Variants of a nanobody against a DUF4369 domain-containing protein

Target, a DUF4369 domain-containing protein: MKKIVFFSLLASLFVLFHSCRKEDDKVAETIVNVKVQDISGAKQGVTVYMFKKDNGPGTTFFKPFFADKTVVTESNGVATFKLQEVYDLEVINHQSTLYFGVFDNNTPKGHVGVTIEKGQTKSATINLQ

Starting nanobody, numbered sequentially along the chain: EVQLVESGGGVVQPGGSLRLSCAASGFIFKLSSMYWYRQAAGIERELIASISSFDLIMYVDSVKGRFTISRDNSENTMYLQMNSLRAEDTGLYYCASNPRFYPPPSEQRLYWGQGTLVTVSS

This is the structural model for those sequences.
Amino acid sequence: MKKIVFFSLLASLFVLFHSCRKEDDKVAETIVNVKVQDISGAKQGVTVYMFKKDNGPGTTFFKPFFADKTVVTESNGVATFKLQEVYDLEVINHQSTLYFGVFDNNTPKGHVGVTIEKGQTKSATINLQ
Amino acid sequence: EVQLVESGGGVVQPGGSLRLSCAASGFIFKLSSMYWYRQAAGIERELIASISSFDLIMYVDSVKGRFTISRDNSENTMYLQMNSLRAEDTGLYYCASNPRFYPPPSEQRLYWGQGTLVTVSS
Repeated sequence: MKKIVFFSLLASLFVLFHSCRKEDDKVAETIVNVKVQDISGAKQGVTVYMFKKDNGPGTTFFKPFFADKTVVTESNGVATFKLQEVYDLEVINHQSTLYFGVFDNNTPKGHVGVTIEKGQTKSATINLQ
Repeated sequence: EVQLVESGGGVVQPGGSLRLSCAASGFIFKLSSMYWYRQAAGIERELIASISSFDLIMYVDSVKGRFTISRDNSENTMYLQMNSLRAEDTGLYYCASNPRFYPPPSEQRLYWGQGTLVTVSS
């Protein structure tokens, strides 16, 4: 539990947190819905690649091999990223900036950035070029 | 200090198997992507397999189906199981990472191990 680790063995802090919480199963899901479209409409069957902030557009790491997660768009053109692990991405502020891209080989065809907190649901759109 | 230490290299016959390990320290392993590269004599180092902190795994075509990358976050260790080895798999195998730090460094780069030699010879 990160609270116990951050406050490691301080007697006064332990008194403040006398009762331990066993509520880990109540953590809200963290979700990003990414729609992919072009001039003809929503695009089914497109692989969307997710990147942590440091590997975003403009870096040498913005390529499929350096992606953190992928989801393929459904019939409505939406790729849904369920990010239960996102609270581990930015331990300090509980906030993460993620980038989502579509590629032809290593060439980006479109991308979008999303800043999200643990437990949020956000939507974003990639307009293909 | 980032340390990546490969082990498990050796000499094997064609069709043989080896398991490489990469012990990692000095960064937040469970939040970091890990990579295997290889370098044959006279050739540039090539990326052959990747595993993300979300367990997304990717391979180049030349090793797909023969090599398996995995990680154990409790042991801060990445593995490469290499099966059906061929002469062209001979080379120096490197563990690499684009690690996560707190606080983040001003510049992102790959960190490398020293390499472990794999020789496939008849």

All structures and binding effects here are predicted, not measured, and may be mistaken.

1. Tyr35Glu+Tyr59Glu replaces two binder tyrosines: Tyr35 in CDR1 rests on target Phe66, and Tyr59 in CDR2 grazes target Phe65. The variant ranks far worse than its parent, the starting design. No reliable pose emerges. Charged groups probably suit these aromatic rings poorly, though the two changes cannot be judged separately.

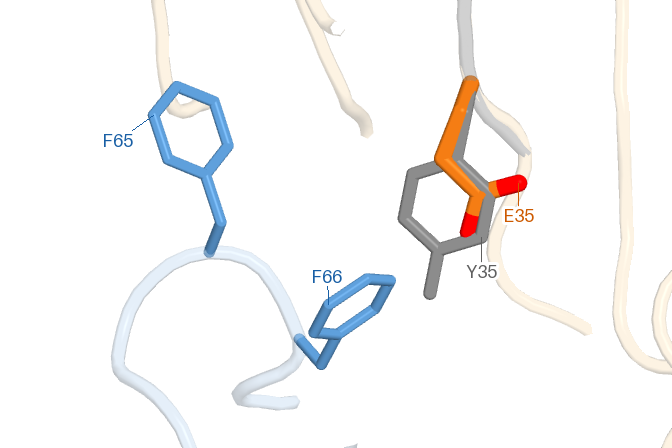
Tyr35Glu laid onto the parent's pose, with the old side chain gray, the new one orange, and target Phe65 and Phe66 blue. Only one of the repeated predictions is pictured each time, with dashes for its possible hydrogen bonds; the text counts only contacts that most of the models share.

2. Met58Trp+Arg100Tyr alters a CDR2 methionine lying against target Pro64 and Phe65, and a CDR3 arginine that forms salt bridges with target Asp54 and Glu90 near the positive Lys52. Computed binding goes down sharply. Trp58 touches only Phe65, Tyr100 leans on Lys52, and binder Ser50 loses its hydrogen bond to Phe65. The bulkier tryptophan, the missing salt bridges or both could be responsible.

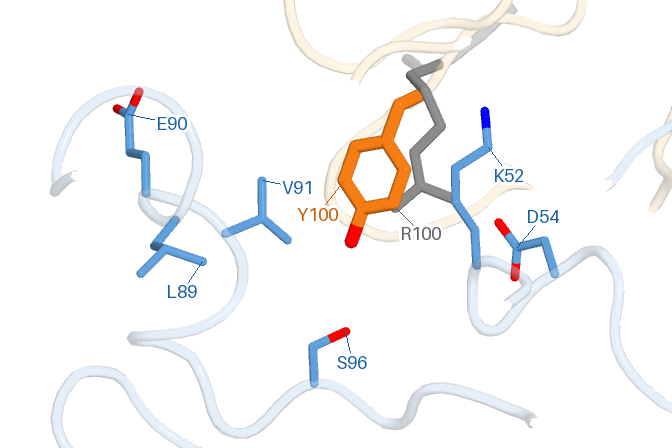
Arg100Tyr with target Lys52, Asp54 and Glu90.

3. Tyr35Arg puts a positive charge in place of the ring that meets target Phe66. By the score, this variant is far inferior. It cannot be placed on the target with confidence, which suggests that a charge is costly to bury against phenylalanine.

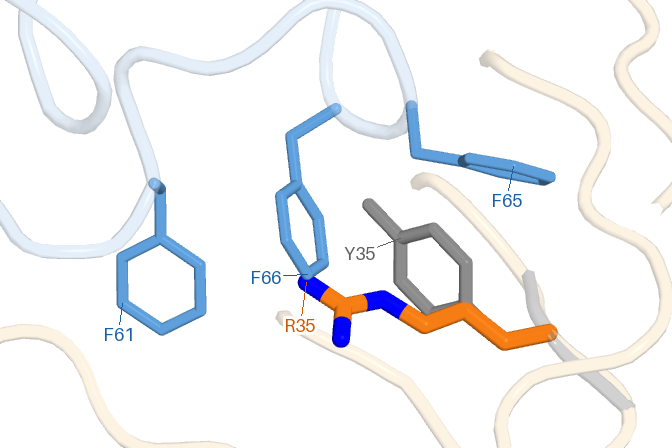
Tyr35Arg laid onto the parent's pose, with target Phe61, Phe65 and Phe66.

4. Leu56Asn changes a CDR2 leucine that lies along the target from Ala67 to Thr70. The ranking is about level, and the parent stays. Asn56 still touches Asp68 and Lys69, and hydrogen-bonds to Thr70 and the Ala67 backbone. These bonds may only repay the cost of taking water away from the amide.

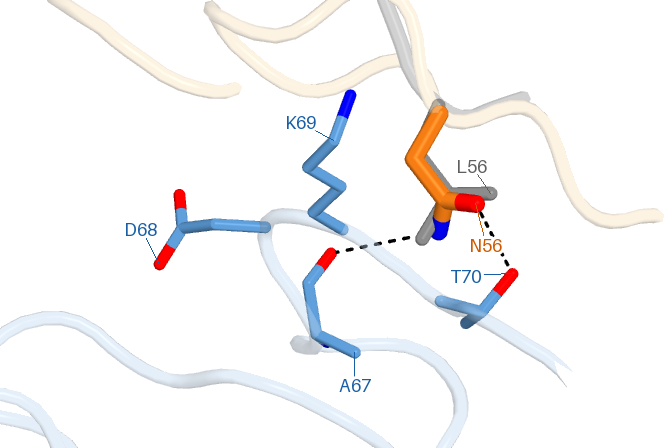
Leu56Asn beside target Ala67, Asp68, Lys69 and Thr70.

5. Tyr35Ile exchanges the ring on target Phe66 for a branched aliphatic group. Computed binding is essentially unchanged, so Tyr35 remains. Isoleucine reaches Phe66 too. Taken with the charged variants, this implies that the position needs a nonpolar surface, aromatic or otherwise.

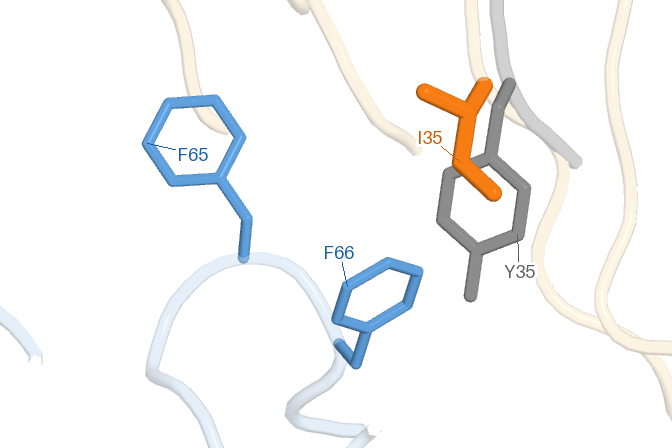
Tyr35Ile with target Phe65 and Phe66.

6. Asn98Asp turns a CDR3 amide, hydrogen-bonded to target Asn55, into an acid. The variant ranks better and becomes the parent. The pose shifts, leaving Asp98 in faint contact with target Lys52 and Asn55. Binder Phe54 now reaches target Lys69, while binder Leu31 loses its backbone hydrogen bond to Lys52. Attraction between Asp98 and Lys52 may help, but the contacts offer no clear explanation.

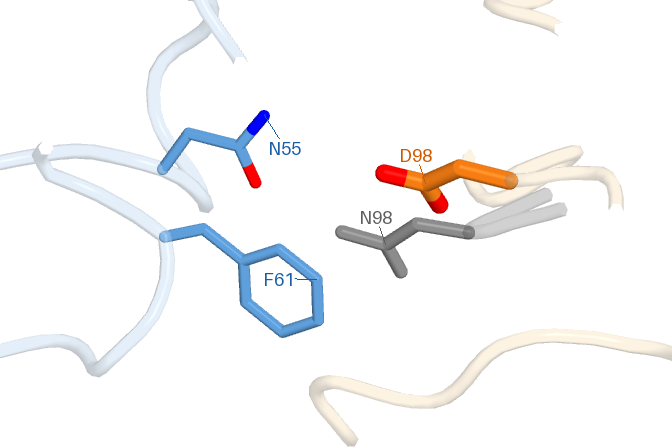
Asn98Asp with target Asn55 and Phe61.

7. Ser50Ile replaces a CDR2 serine that sits against target Phe65 and hydrogen-bonds to its backbone. Computed binding drops steeply, and no dependable pose is found. Isoleucine lacks the hydroxyl and is probably too large for the space.

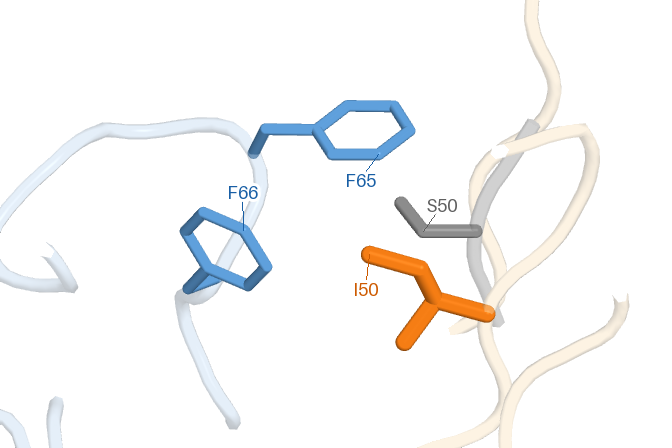
Ser50Ile near target Phe65 and Phe66.

8. Ser33Tyr enlarges a CDR1 residue that only brushes target Asp68. The result is inferior by the score. Tyr33 both presses against Asp68 and hydrogen-bonds to it, so the contacts do not account for the decline.

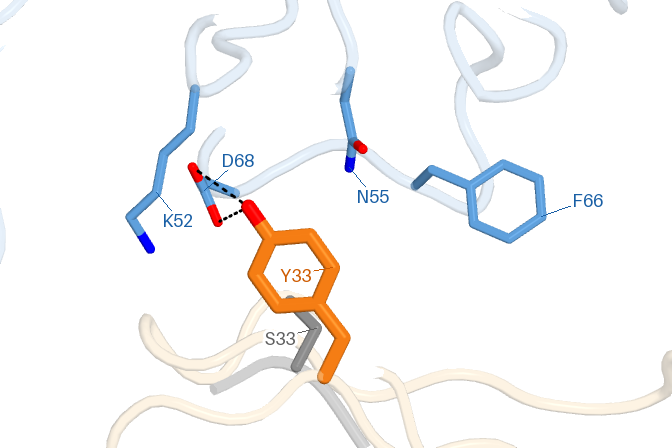
Ser33Tyr with target Lys52, Asn55, Phe66 and Asp68.

9. Phe54Ile+Gln108Thr changes a CDR2 ring nestled among target Met50, Asp68, Lys69, Leu83, Val86 and Tyr87, along with a CDR3 glutamine that has no lasting contact in the parent. This pair ranks far worse. The binder moves: Ile54 lies against target Tyr49 and Ala67 through Thr70, and binder Leu47, in the framework, leaves target Phe65 and Phe66. Losing the large ring is a plausible cause, although neither change is tested alone.

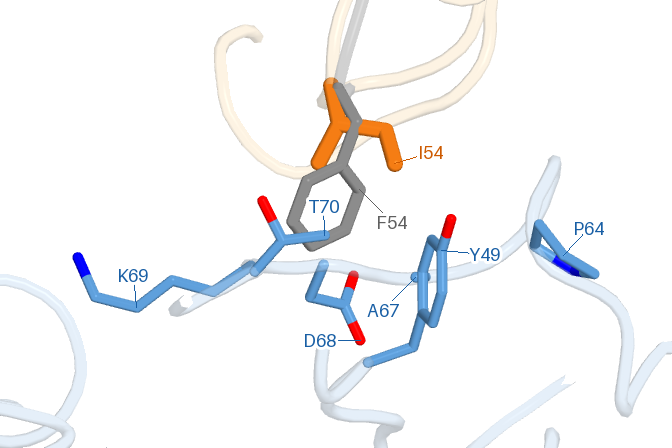
Phe54Ile, with the parent laid onto the new pose, near target Tyr49 and Ala67 through Thr70.

10. Arg100His replaces an arginine that now touches target Asp54 and hydrogen-bonds to Asn55, still close to the like-charged Lys52. Computed binding goes up, and the change is carried forward. His100 rests on Lys52 and hydrogen-bonds to Asp54, while binder Ser53 gains a hydrogen bond to Lys52. A compact, mostly neutral ring probably eases repulsion. The earlier tyrosine is also neutral, but it is larger and comes paired with Met58Trp.

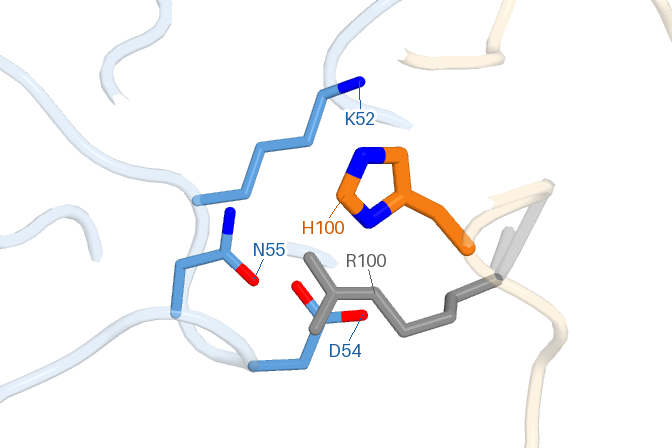
Arg100His with target Lys52, Asp54 and Asn55.

11. Ser52Thr adds a methyl group to a CDR2 serine that touches target Asp68 and hydrogen-bonds to its backbone. The variant is much inferior by the score. Thr52 keeps both contacts, but hydrogen bonds vanish between binder Ser53 and target Lys52, and between binder His100 and target Asp54. The extra bulk may disturb a tight fit.

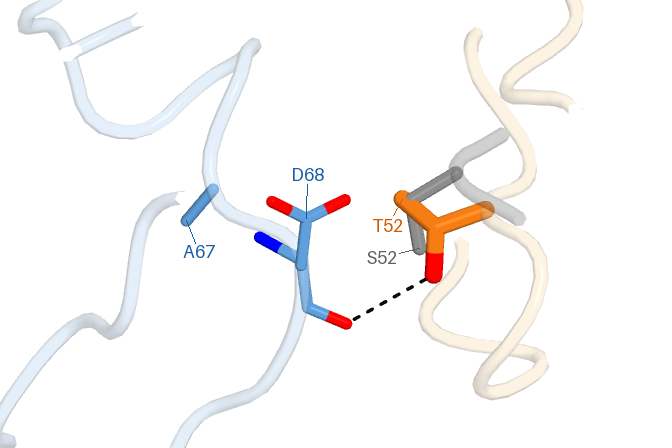
Ser52Thr beside target Ala67 and Asp68.

12. Tyr102Leu removes a CDR3 ring that lies against target His94. It ranks worse than the parent. Leu102 finds no consistent partner, and binder His100 loses its bond to target Asp54, although binder Ser33 gains one to target Asp68. Leucine likely lacks the tyrosine's reach.

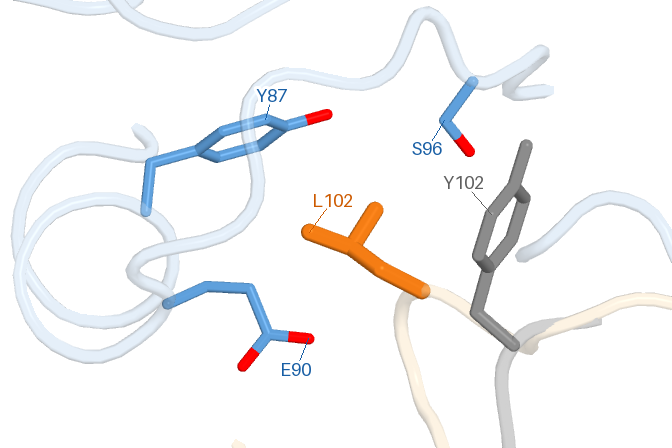
Tyr102Leu, with the parent laid onto the new pose, near target Tyr87, Glu90 and Ser96.

13. Ser52Asn+Leu56Met alters the serine bonded to the backbone of target Asp68 and the leucine spanning target Ala67 to Thr70. Computed binding falls a long way. Both new residues preserve the old contacts, and Asn52 adds a bond to the Ala67 backbone, yet binder Ser53 and His100 lose their hydrogen bonds to the target. The resemblance to Ser52Thr suggests crowding at binder position 52, without excluding a role for Met56.

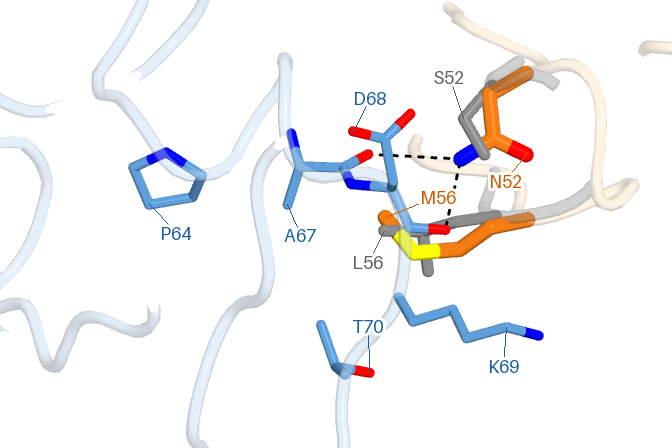
Ser52Asn+Leu56Met with target Pro64 and Ala67 through Thr70.

14. Arg109Tyr replaces a CDR3 arginine that forms a salt bridge with target Asp54, hydrogen-bonds to that residue's backbone and to target Asn55, and rests on target Phe61. The variant ranks worse. Tyr109 holds none of these contacts, presumably because they depend on arginine's charge and flexible reach.

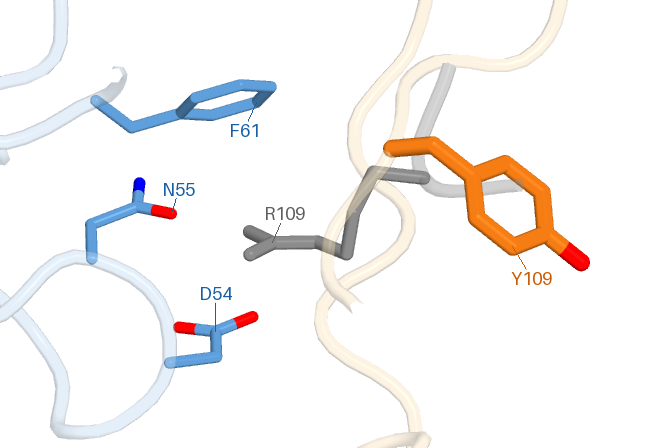
Arg109Tyr with target Asp54, Asn55 and Phe61.

15. Leu31Arg+Ser53Leu changes a CDR1 leucine that skims target Lys52 and Asn93, and the CDR2 serine hydrogen-bonded to Lys52. Superior by the score, this variant becomes the parent. Arg31 forms a salt bridge with target Glu90, touches Val91 and hydrogen-bonds to the Leu89 backbone, while Leu53 settles against target Asp68. Binder Asp98 gains a salt bridge with target Lys52, and binder His100 trades its bond to target Asp54 for one from its own backbone to Lys52. Better charge pairing may explain the gain, but this variant alone cannot divide the credit.

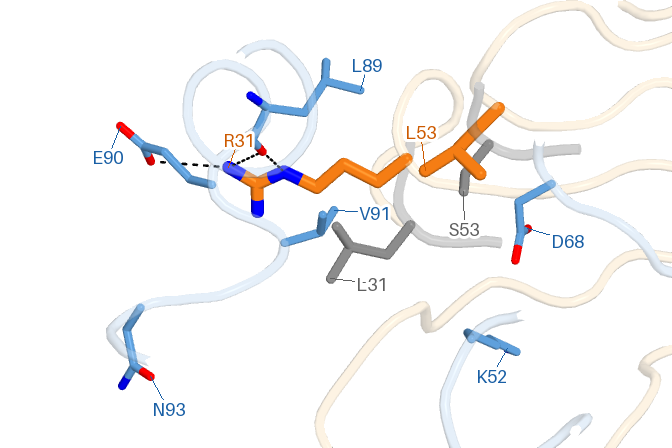
Leu31Arg+Ser53Leu with target Lys52, Asp68, Leu89, Glu90 and Val91.

16. Arg31Leu takes away the arginine that engages target Leu89, Glu90 and Val91, leaving binder Leu53 in place. Computed binding goes down, so Arg31 stays. Leu31 touches only Leu89. Arginine therefore contributes in this background, probably through its salt bridge and hydrogen bond, while the separate value of Leu53 remains unsettled.

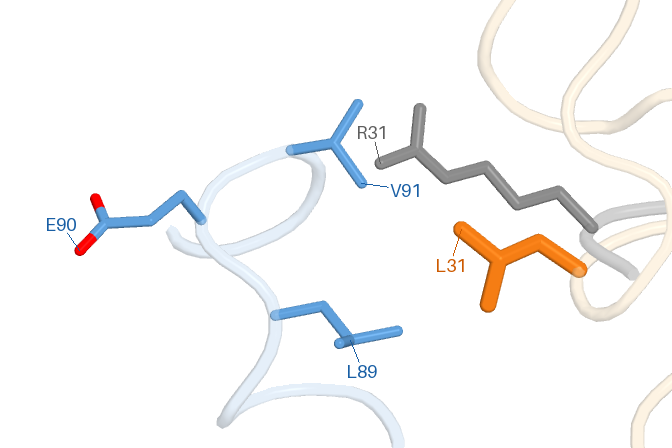
Arg31Leu with target Leu89, Glu90 and Val91.

The best design overall is variant 15, which carries Leu31Arg+Ser53Leu+Asn98Asp+Arg100His. It ranks far better than the start, and its interface is predicted with confidence.

Final sequence: EVQLVESGGGVVQPGGSLRLSCAASGFIFKRSSMYWYRQAAGIERELIASISLFDLIMYVDSVKGRFTISRDNSENTMYLQMNSLRAEDTGLYYCASDPHFYPPPSEQRLYWGQGTLVTVSS

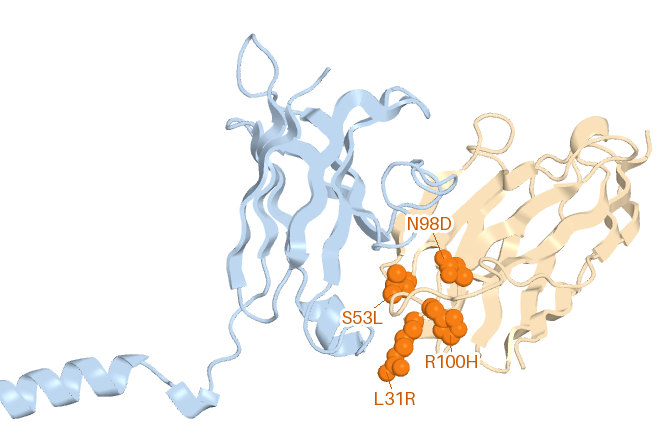
The final complex, with the target pale blue, the binder pale orange, and side chains that differ from the start as orange spheres.

Against this target, the predictions favor nonpolar cover for Phe65 and Phe66, supplied by binder Tyr35, Leu47, Met58 and Val60, with isoleucine an acceptable alternative at position 35. They favor small serines at binder positions 50 and 52 to hydrogen-bond to the target backbone, while position 56 accepts leucine or asparagine. Aromatic rings appear useful at binder position 102 and probably 54. Binder Phe101 also makes broad contact, though no variant tests it.

Around the target's charged loops, the preferred binder has Arg31 facing target Glu90, Asp98 and His100 beside target Lys52, and Arg109 reaching target Asp54 and Asn55. The predictions argue against a charge at binder position 35, added bulk at 33, 50 or 52, and arginine at 100. They also show that extra hydrogen bonds alone need not raise computed binding.